The target is ATP synthase subunit delta from Piscirickettsia, possibly a single domain of it: MEIVARPYAKAIFELAEESQRCPFWSDVLSTLSDIAAAPATQVILTNPVFPKEKKSAWFLEIAKKVLDVEAINLVKLLAEKDRLVCLPVLKVLYEKHRADAERMLNATVTSAFALASAEQEKIILALEKKYARQVKLNCMVNQALIGGVVIQVGDEVIDGSVKGKLERLVGALTL

The starting design is a 64-residue minibinder: PSYYERRFRRALRRRDMPAYVMILKIANAGNGAARRAFSAVLDTANTHDTAFILRAKKQVDEQQ

Folding the sequences together gives this model.
């Protein structure tokens, strides 16, 4: 069940994060999980003789009373492959993705030129060591920078740019 | 693979939402070959394919 549910959980989380609707999908999956976990539902969903179309219709009759069309599309997709029984595990895996993302530290690196993947990895590892948290790195290019990088992590700025170094040097020389 | 299966898979590879939605509407209208193709494509759908398919279903709903 977990192996089957993993791609769905990740897909729903990807969709939720893109649209900034993680709480909405948490509510949807909590409701679907409760419906699916009910003993009467389990008898129906685990019965191999019961046609998947009838499992779908039965489940949809309940779900439509409390859920919108977007949630109903998820139900239909899972029912097509007889996977409604996976909903409780799917919910657990979705919430794990959500919790992991909320614990990640967001960092933005701005550079004059696009950073290679190896350079990005080195920055991620250095930030993870410094802050003792997993890091999500957002890379931006600003050709107005002379060189180097500027890293923003929360409210903290690590200015390693050539422009920043020149500005500090100019400040020191103006007495 | 059937005509519709090749069309669904091509739309997925290209992330061509208009093409996918068009075939999905044919399946929803009752075309049996398109419905079977939709089901067959789901057998090999990865995470990103699944997210795309959910977006396509939402778009079909919004166009009605």
């Amino acid at each position: 069940m977990e192996i089957v549910a993993r791609p769905y959980a990740k897909a729903i989380f990807e969709l939720a994060e893109e649209s900034q609707r993680c709480p909405f999908w948490s509510d949807v999956l909590s409701t679907l999980s409760d419906i699916a976990a009910a003993p009467a539902t389990q008898v129906i969903l685990t019965n191999p003789v019961f046609p998947k179309e009838k499992k779908s219709a039965w489940f949809l009759e309940i779900a439509k009373k409390v859920l919108d069309v977007e949630a109903i599309n998820l139900v239909k997709l899972l029912a097509e492959k007889d996977r409604l029984v996976c909903l409780p595990v799917l919910k657990v895996l979705y919430e794990k993705h959500r919790a992991d993302a909320e614990r990640m530290l967001n960092a933005t690196v701005t550079s004059a030129f696009a950073l290679a993947s190896a350079e990005q990895e080195k920055i991620i590892l250095a930030l993870e060591k410094k802050y003792a948290r997993q890091v999500k790195l957002n890379c931006m290019v600003n050709q107005a920078l002379i060189g180097g990088v500027v890293i923003q992590v929360g409210d903290e700025v690590i200015d390693g740019s050539v422009k920043g170094k020149l500005e500090r040097l100019v400040g020191a020389l103006t007495l | 693979p059937s005509y519709y299966e090749r069309r669904f898979r091509r739309a997925l590879r290209r992330r061509d939402m208009p093409a996918y939605v068009m075939i999905l509407k044919i399946a929803n209208a009752g075309n049996g070959a398109a419905r079977r193709a939709f089901s067959a494509v789901l057998d090999t759908a990865n995470t990103h394919d699944t997210a795309f398919i959910l977006r396509a279903k939402k778009q079909v709903d919004e166009q009605q």

The site is a largely helical surface of the target, where Y8, A11, L15, L74 and L77 form a mostly nonpolar patch bordered by polar and charged residues such as E14, E18, E70, N73, E80 and K81. The binder meets it with helices 3 and 4. Every structure and outcome here comes from computation, and none was measured. Each step makes one edit to the reference, meaning the best design so far.

Binder T47, in helix 4, rests against target K10 and A11. What verdict would you give T47→L?

Strongly unfavourable; predicted binding drops sharply. The variant cannot be placed reliably on the target, so its contacts are unknown. Leucine may be too bulky for a spot so near the target helix.

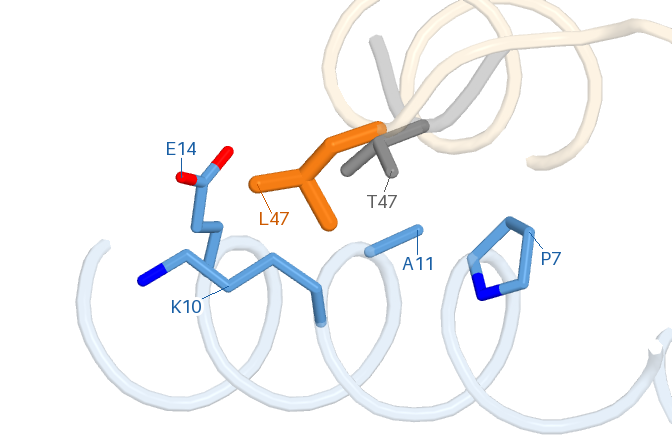
T47→L beside target P7, K10, A11 and E14, with the old side chain gray, the new one orange and target residues blue. The close-ups each come from a single predicted structure, whose polar contacts are dashed; the discussion ignores those that don't recur across predictions.

Binder S39, in helix 3, lies against target E80 and hydrogen bonds to both E80 and K81. Put plainly, does S39→R help or harm binding?

It harms predicted binding badly, and no trustworthy arrangement of the complex emerges. Arginine could in principle pair with E80, but it is probably too long to keep serine's close hydrogen bonds.

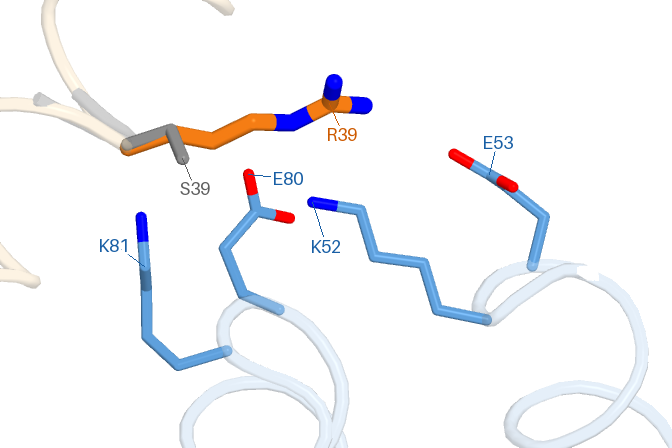
S39→R laid onto the earlier design's pose, near target K52, E53, E80 and K81.

Binder H48, in helix 4, hydrogen bonds to target E14. You need a binder at least as good as the reference: does H48→R clear that bar?

No, it is predicted to fall short. The arginine finds no stable partner on the target. Its charge suits E14, but its reach and flexibility apparently make it a poor substitute for a well-placed histidine.

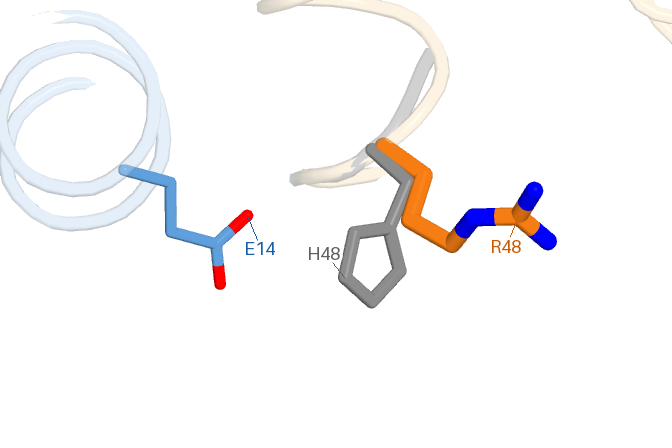
H48→R beside target E14.

Binder K57, in helix 4, leans on target N73. Would K57→M disrupt binding?

No, it greatly enhances predicted binding, and this variant becomes the reference. Methionine lies against N73 too, so the contacts alone do not explain the gain. It may help to keep a long, flexible side chain while shedding a charge that is costly to withdraw from water.

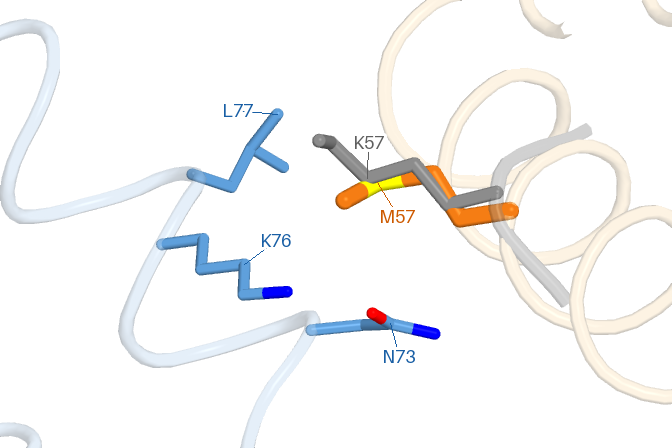
K57→M with target N73, K76 and L77.

Binder L42, in helix 3, nestles against target L77, E80 and K81. How would you judge L42→I?

Very unfavourable; computed binding goes far down. Isoleucine touches the same residues, while binder D43 gains packing against K81 and binder A51 loses its contact with target A11. Branching nearer the backbone may shift how the two helices sit, even though the side chain's size is unchanged.

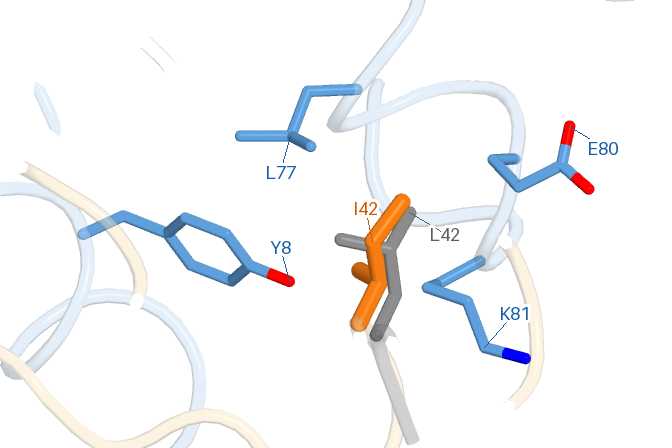
L42→I among target Y8, L77, E80 and K81.

Binder R55, in helix 4, lies across target L15 and forms a salt bridge with target E18. Does R55→N help or harm?

It harms predicted binding. Asparagine only grazes L15, and the salt bridge is gone. Arginine seems to do two jobs that a short, neutral residue cannot, covering a nonpolar surface with its stem and reaching an acid with its tip.

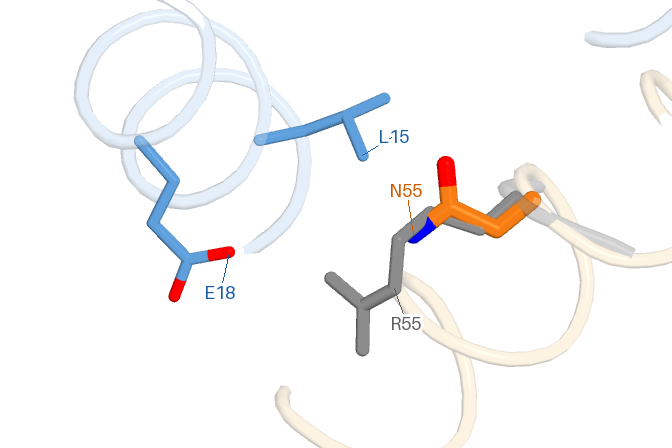
R55→N with target L15 and E18.

Binder H48 still makes its hydrogen bond to target E14. Does an H48→F variant at least match the reference?

No, its modelled binding is weaker. Phenylalanine merely brushes E14, and binder L54 loses contact with target L74. The new ring cannot replace the hydrogen bond, which, taken with the arginine result, suggests that both histidine's polarity and its geometry matter.

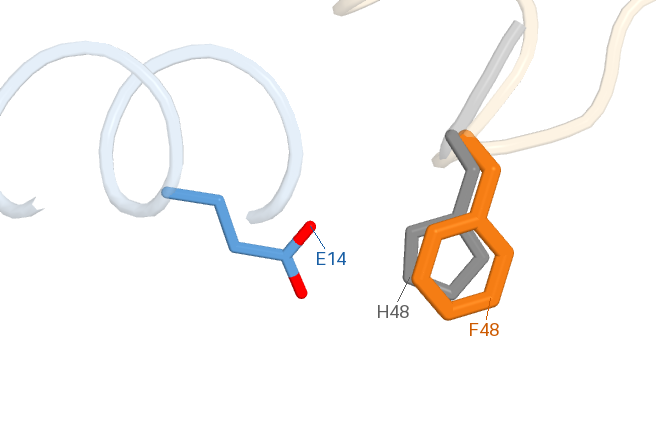
H48→F next to target E14.

Binder D61, toward the end of helix 4, touches target V69 and hydrogen bonds to target N73. Would D61→M disturb binding?

Yes, predicted binding is severely disrupted, and the binder's placement becomes uncertain. Methionine might suit V69, but it gives up the carboxylate that bonds to N73 and plausibly holds this end of the helix in position.

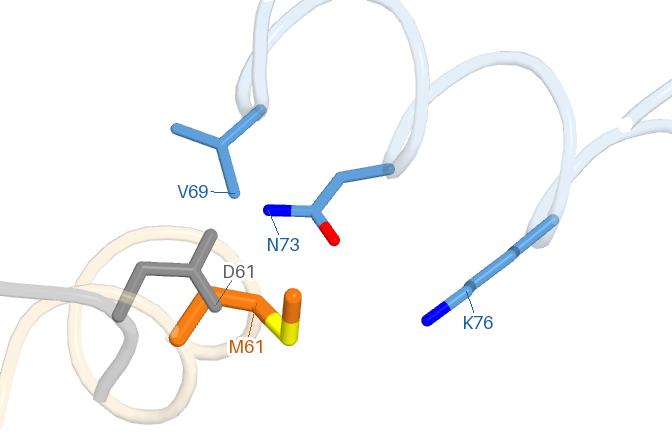
D61→M near target V69, N73 and K76.

Binder A51, in helix 4, sits against target A11. What is your verdict on A51→S?

Unfavourable; expected binding goes down. Serine forms a hydrogen bond to the backbone of A11, but that bond probably fails to repay the cost of taking a hydroxyl out of water.

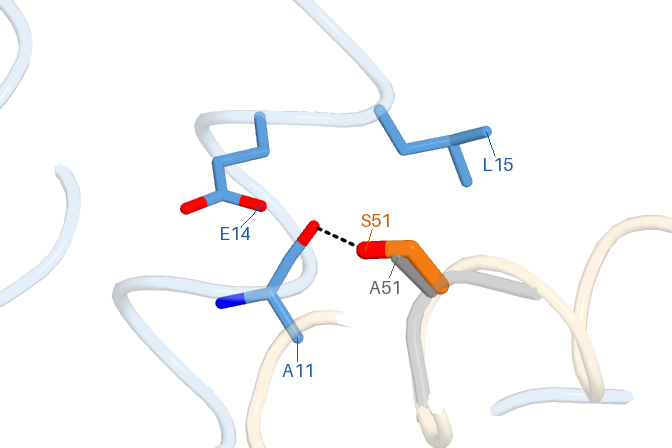
A51→S facing target A11, E14 and L15.

The contact between binder A51 and target A11 joins two very small side chains. Does A51→F help binding or harm it?

It does great harm in the prediction. The ring lies on target E14 and L15 instead of A11. Binder R35 gains a salt bridge with target E80, but binder H48 loses its bond to E14 and binder L54 parts from target L74. The likely trouble is a rigid, nonpolar group that displaces E14's partner and offers no polar interaction in return.

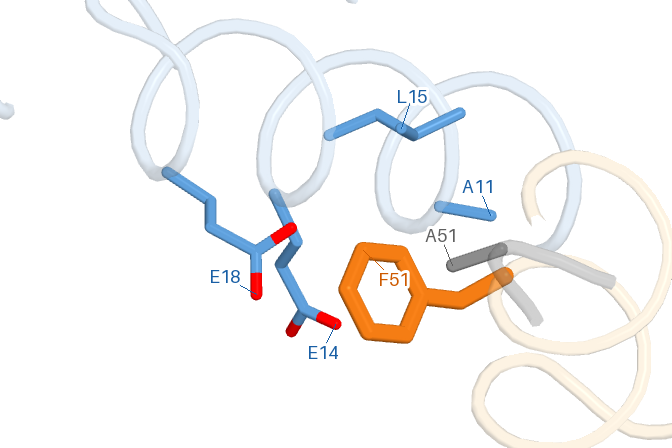
A51→F with target A11, E14, L15 and E18.

In the current reference, binder S39 touches target E80 and hydrogen bonds to it. Is an S39→E variant at least as good?

No, it is predicted to fall far short, with no dependable placement on the target. Glutamate would set a negative charge beside E80. Since arginine also fared badly, size probably matters here as well as charge.

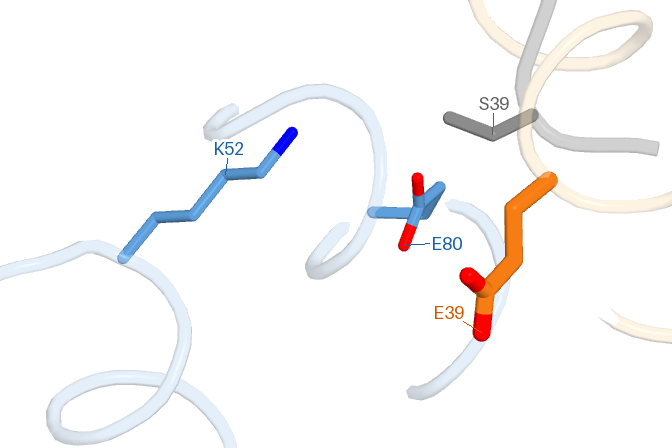
S39→E near target K52 and E80.

Binder L54, in helix 4, fits among target L15, L74 and L77. Would L54→K disrupt binding?

Yes, computed binding suffers heavily. The complex is too uncertain to read contacts from, but a charged amine among three leucines would presumably lose its water without finding a partner.

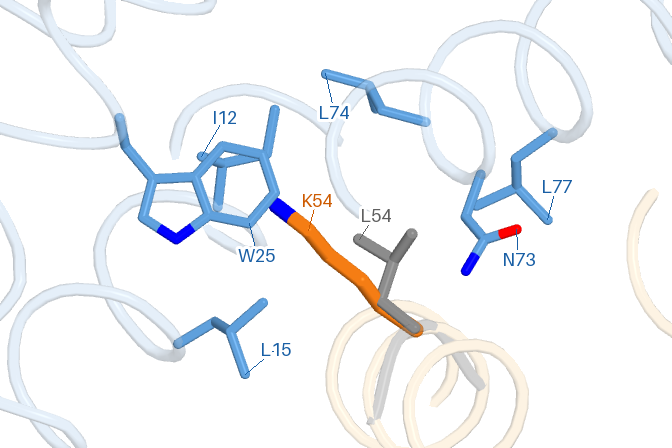
L54→K laid onto the earlier design's pose, among target I12, L15, W25, N73, L74 and L77.

Binder M57, carried forward from the earlier edit, rests on target N73. What verdict does M57→T deserve?

A very unfavourable one; predicted binding plunges, and no reliable complex is obtained. Threonine is uncharged too, so removing lysine's charge is unlikely to be the whole story at this position. Methionine's reach and its greater preference for helices may both contribute.

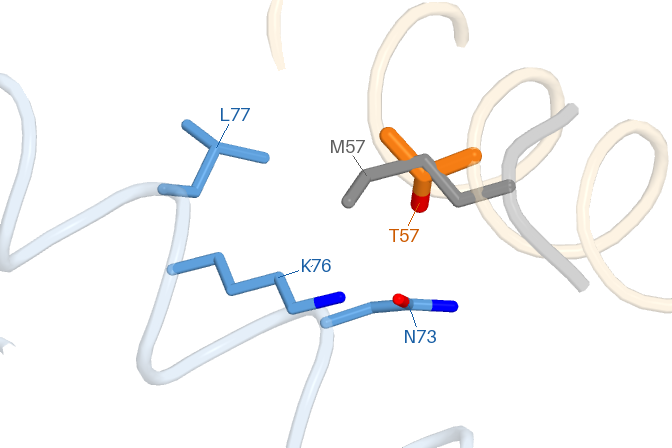
M57→T with target N73, K76 and L77.

Binder L42 offers a nonpolar surface to target L77, E80 and K81. In plain terms, does L42→E help or harm?

It harms modelled binding greatly. Glutamate hydrogen bonds to target Y8 and still touches L77 and K81, but it no longer packs against E80, and binder L54 loses target L74. A negative charge close to both L77 and E80 probably costs more than the new bond returns. Together with isoleucine's result, this points to a need for leucine's shape as well as its nonpolar character.

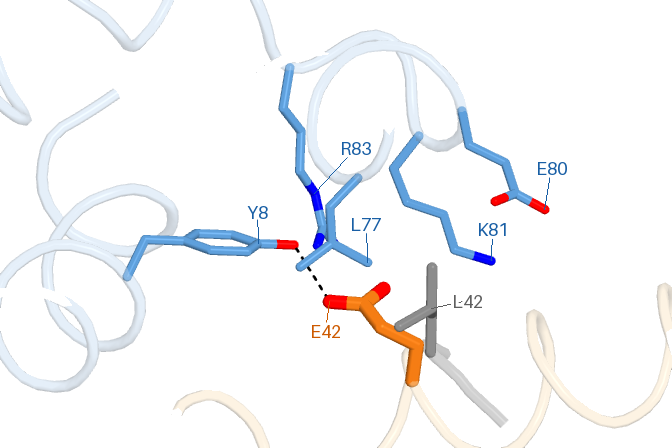
L42→E among target Y8, L77, E80, K81 and R83.

Binder T47 still contacts target K10 and A11 now that the reference carries M57. Does T47→L keep pace with the reference in this setting?

No, it again falls far short in the prediction, and again the binder has no reliable position. The same outcome in two backgrounds suggests a local problem, most likely crowding, that M57 cannot offset.

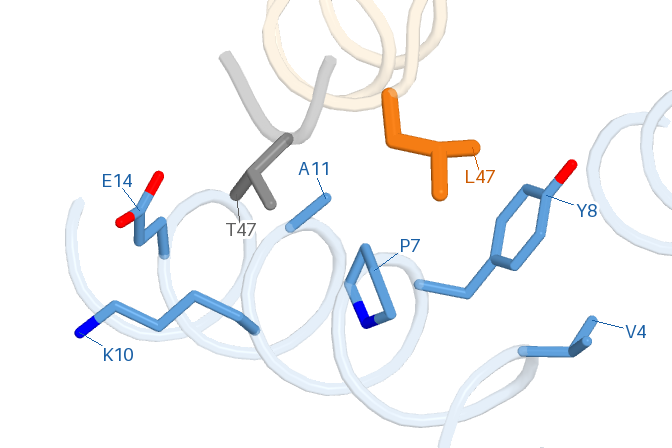
T47→L with target V4, P7, Y8, K10, A11 and E14.

Binder A51 presents just a methyl group to target A11. Would A51→R disrupt binding?

No, predicted binding looks about the same, and the reference keeps its alanine. Arginine lies along target E14 and L15 and forms salt bridges with target E14 and E18. As with phenylalanine, binder R35 gains a bridge to target E80, while binder H48 and L54 lose their respective contacts with target E14 and L74. Arginine's own salt bridges plausibly compensate for its bulk, whereas phenylalanine has no charge to offer.

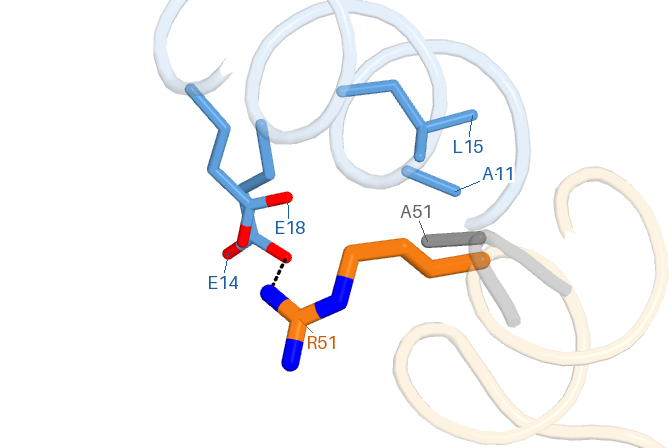
A51→R facing target A11, E14, L15 and E18.

Binder D43, in helix 3, makes only a glancing contact with target K81 in the reference. How would you rate D43→E?

Strongly unfavourable; expected binding falls steeply, and the variant cannot be positioned with confidence. The edit keeps the charge and adds just one methylene, and so faint a contact does not explain so large a loss.

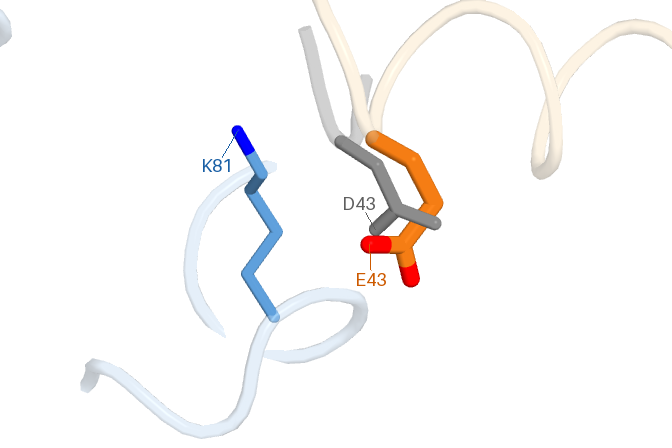
D43→E beside target K81.

The branched side chain of binder T47 lies against target K10 and A11. Does T47→G help or harm?

It helps predicted binding, and the variant becomes the reference. Glycine only skims target P7, K10, A11 and E14, but contacts appear elsewhere: binder A51 meets E14, binder R55 forms a salt bridge with E14, and binder R35 forms one with target E80. Binder L54 loses target L74, so that contact appears dispensable. Although glycine usually destabilises a helix, removing the side chain may let helix 4 settle closer to the target, which would also fit leucine's poor showing here.

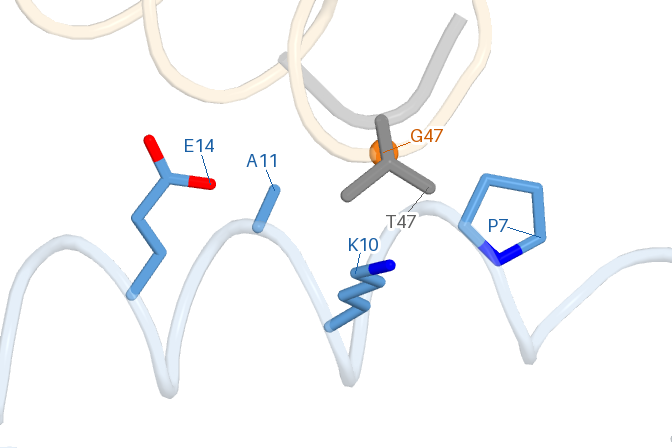
T47→G near target P7, K10, A11 and E14.

The best design overall carries T47→G/K57→M and is predicted to bind far better than the start, with a confidently modelled interface: PSYYERRFRRALRRRDMPAYVMILKIANAGNGAARRAFSAVLDTANGHDTAFILRAMKQVDEQQ

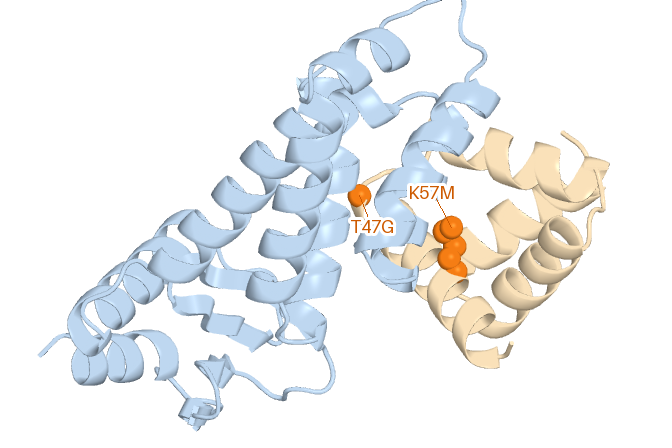
The whole final complex, with the target pale blue, the binder pale orange and the side chains that differ from the start as orange spheres.

The predictions favour a binder that covers the target's nonpolar patch with well-fitted hydrophobic side chains. Binder F38, L42, I53 and L54 gather around target L77, with L54 also reaching target L15, while binder T50 and A51 cover target A11. Leucine is preferred over the alternatives tried at binder positions 42 and 54, and long, uncharged methionine does best at 57, against target N73. Position 47 does best with no side chain at all. Position 51 suits alanine, or an arginine that can reach the nearby acids.

Around that core, the predictions favour polar residues of a particular length. These are binder S39 at target E80 and K81, binder D43 at target K81, binder H48 at target E14, binder R55 at target E14 and E18, and binder D61 at target N73. Binder R35 and K58 add salt bridges to target E80 and E70, though neither was edited, so their worth is untested.

On the binder, the predictions argue against bulk at 39 and 47, charge at 42 and 54, branching next to the backbone at 42 and 57, and serine or phenylalanine at 51. They also counsel care with edits that look conservative, since L42→I and D43→E each cost a great deal of predicted binding.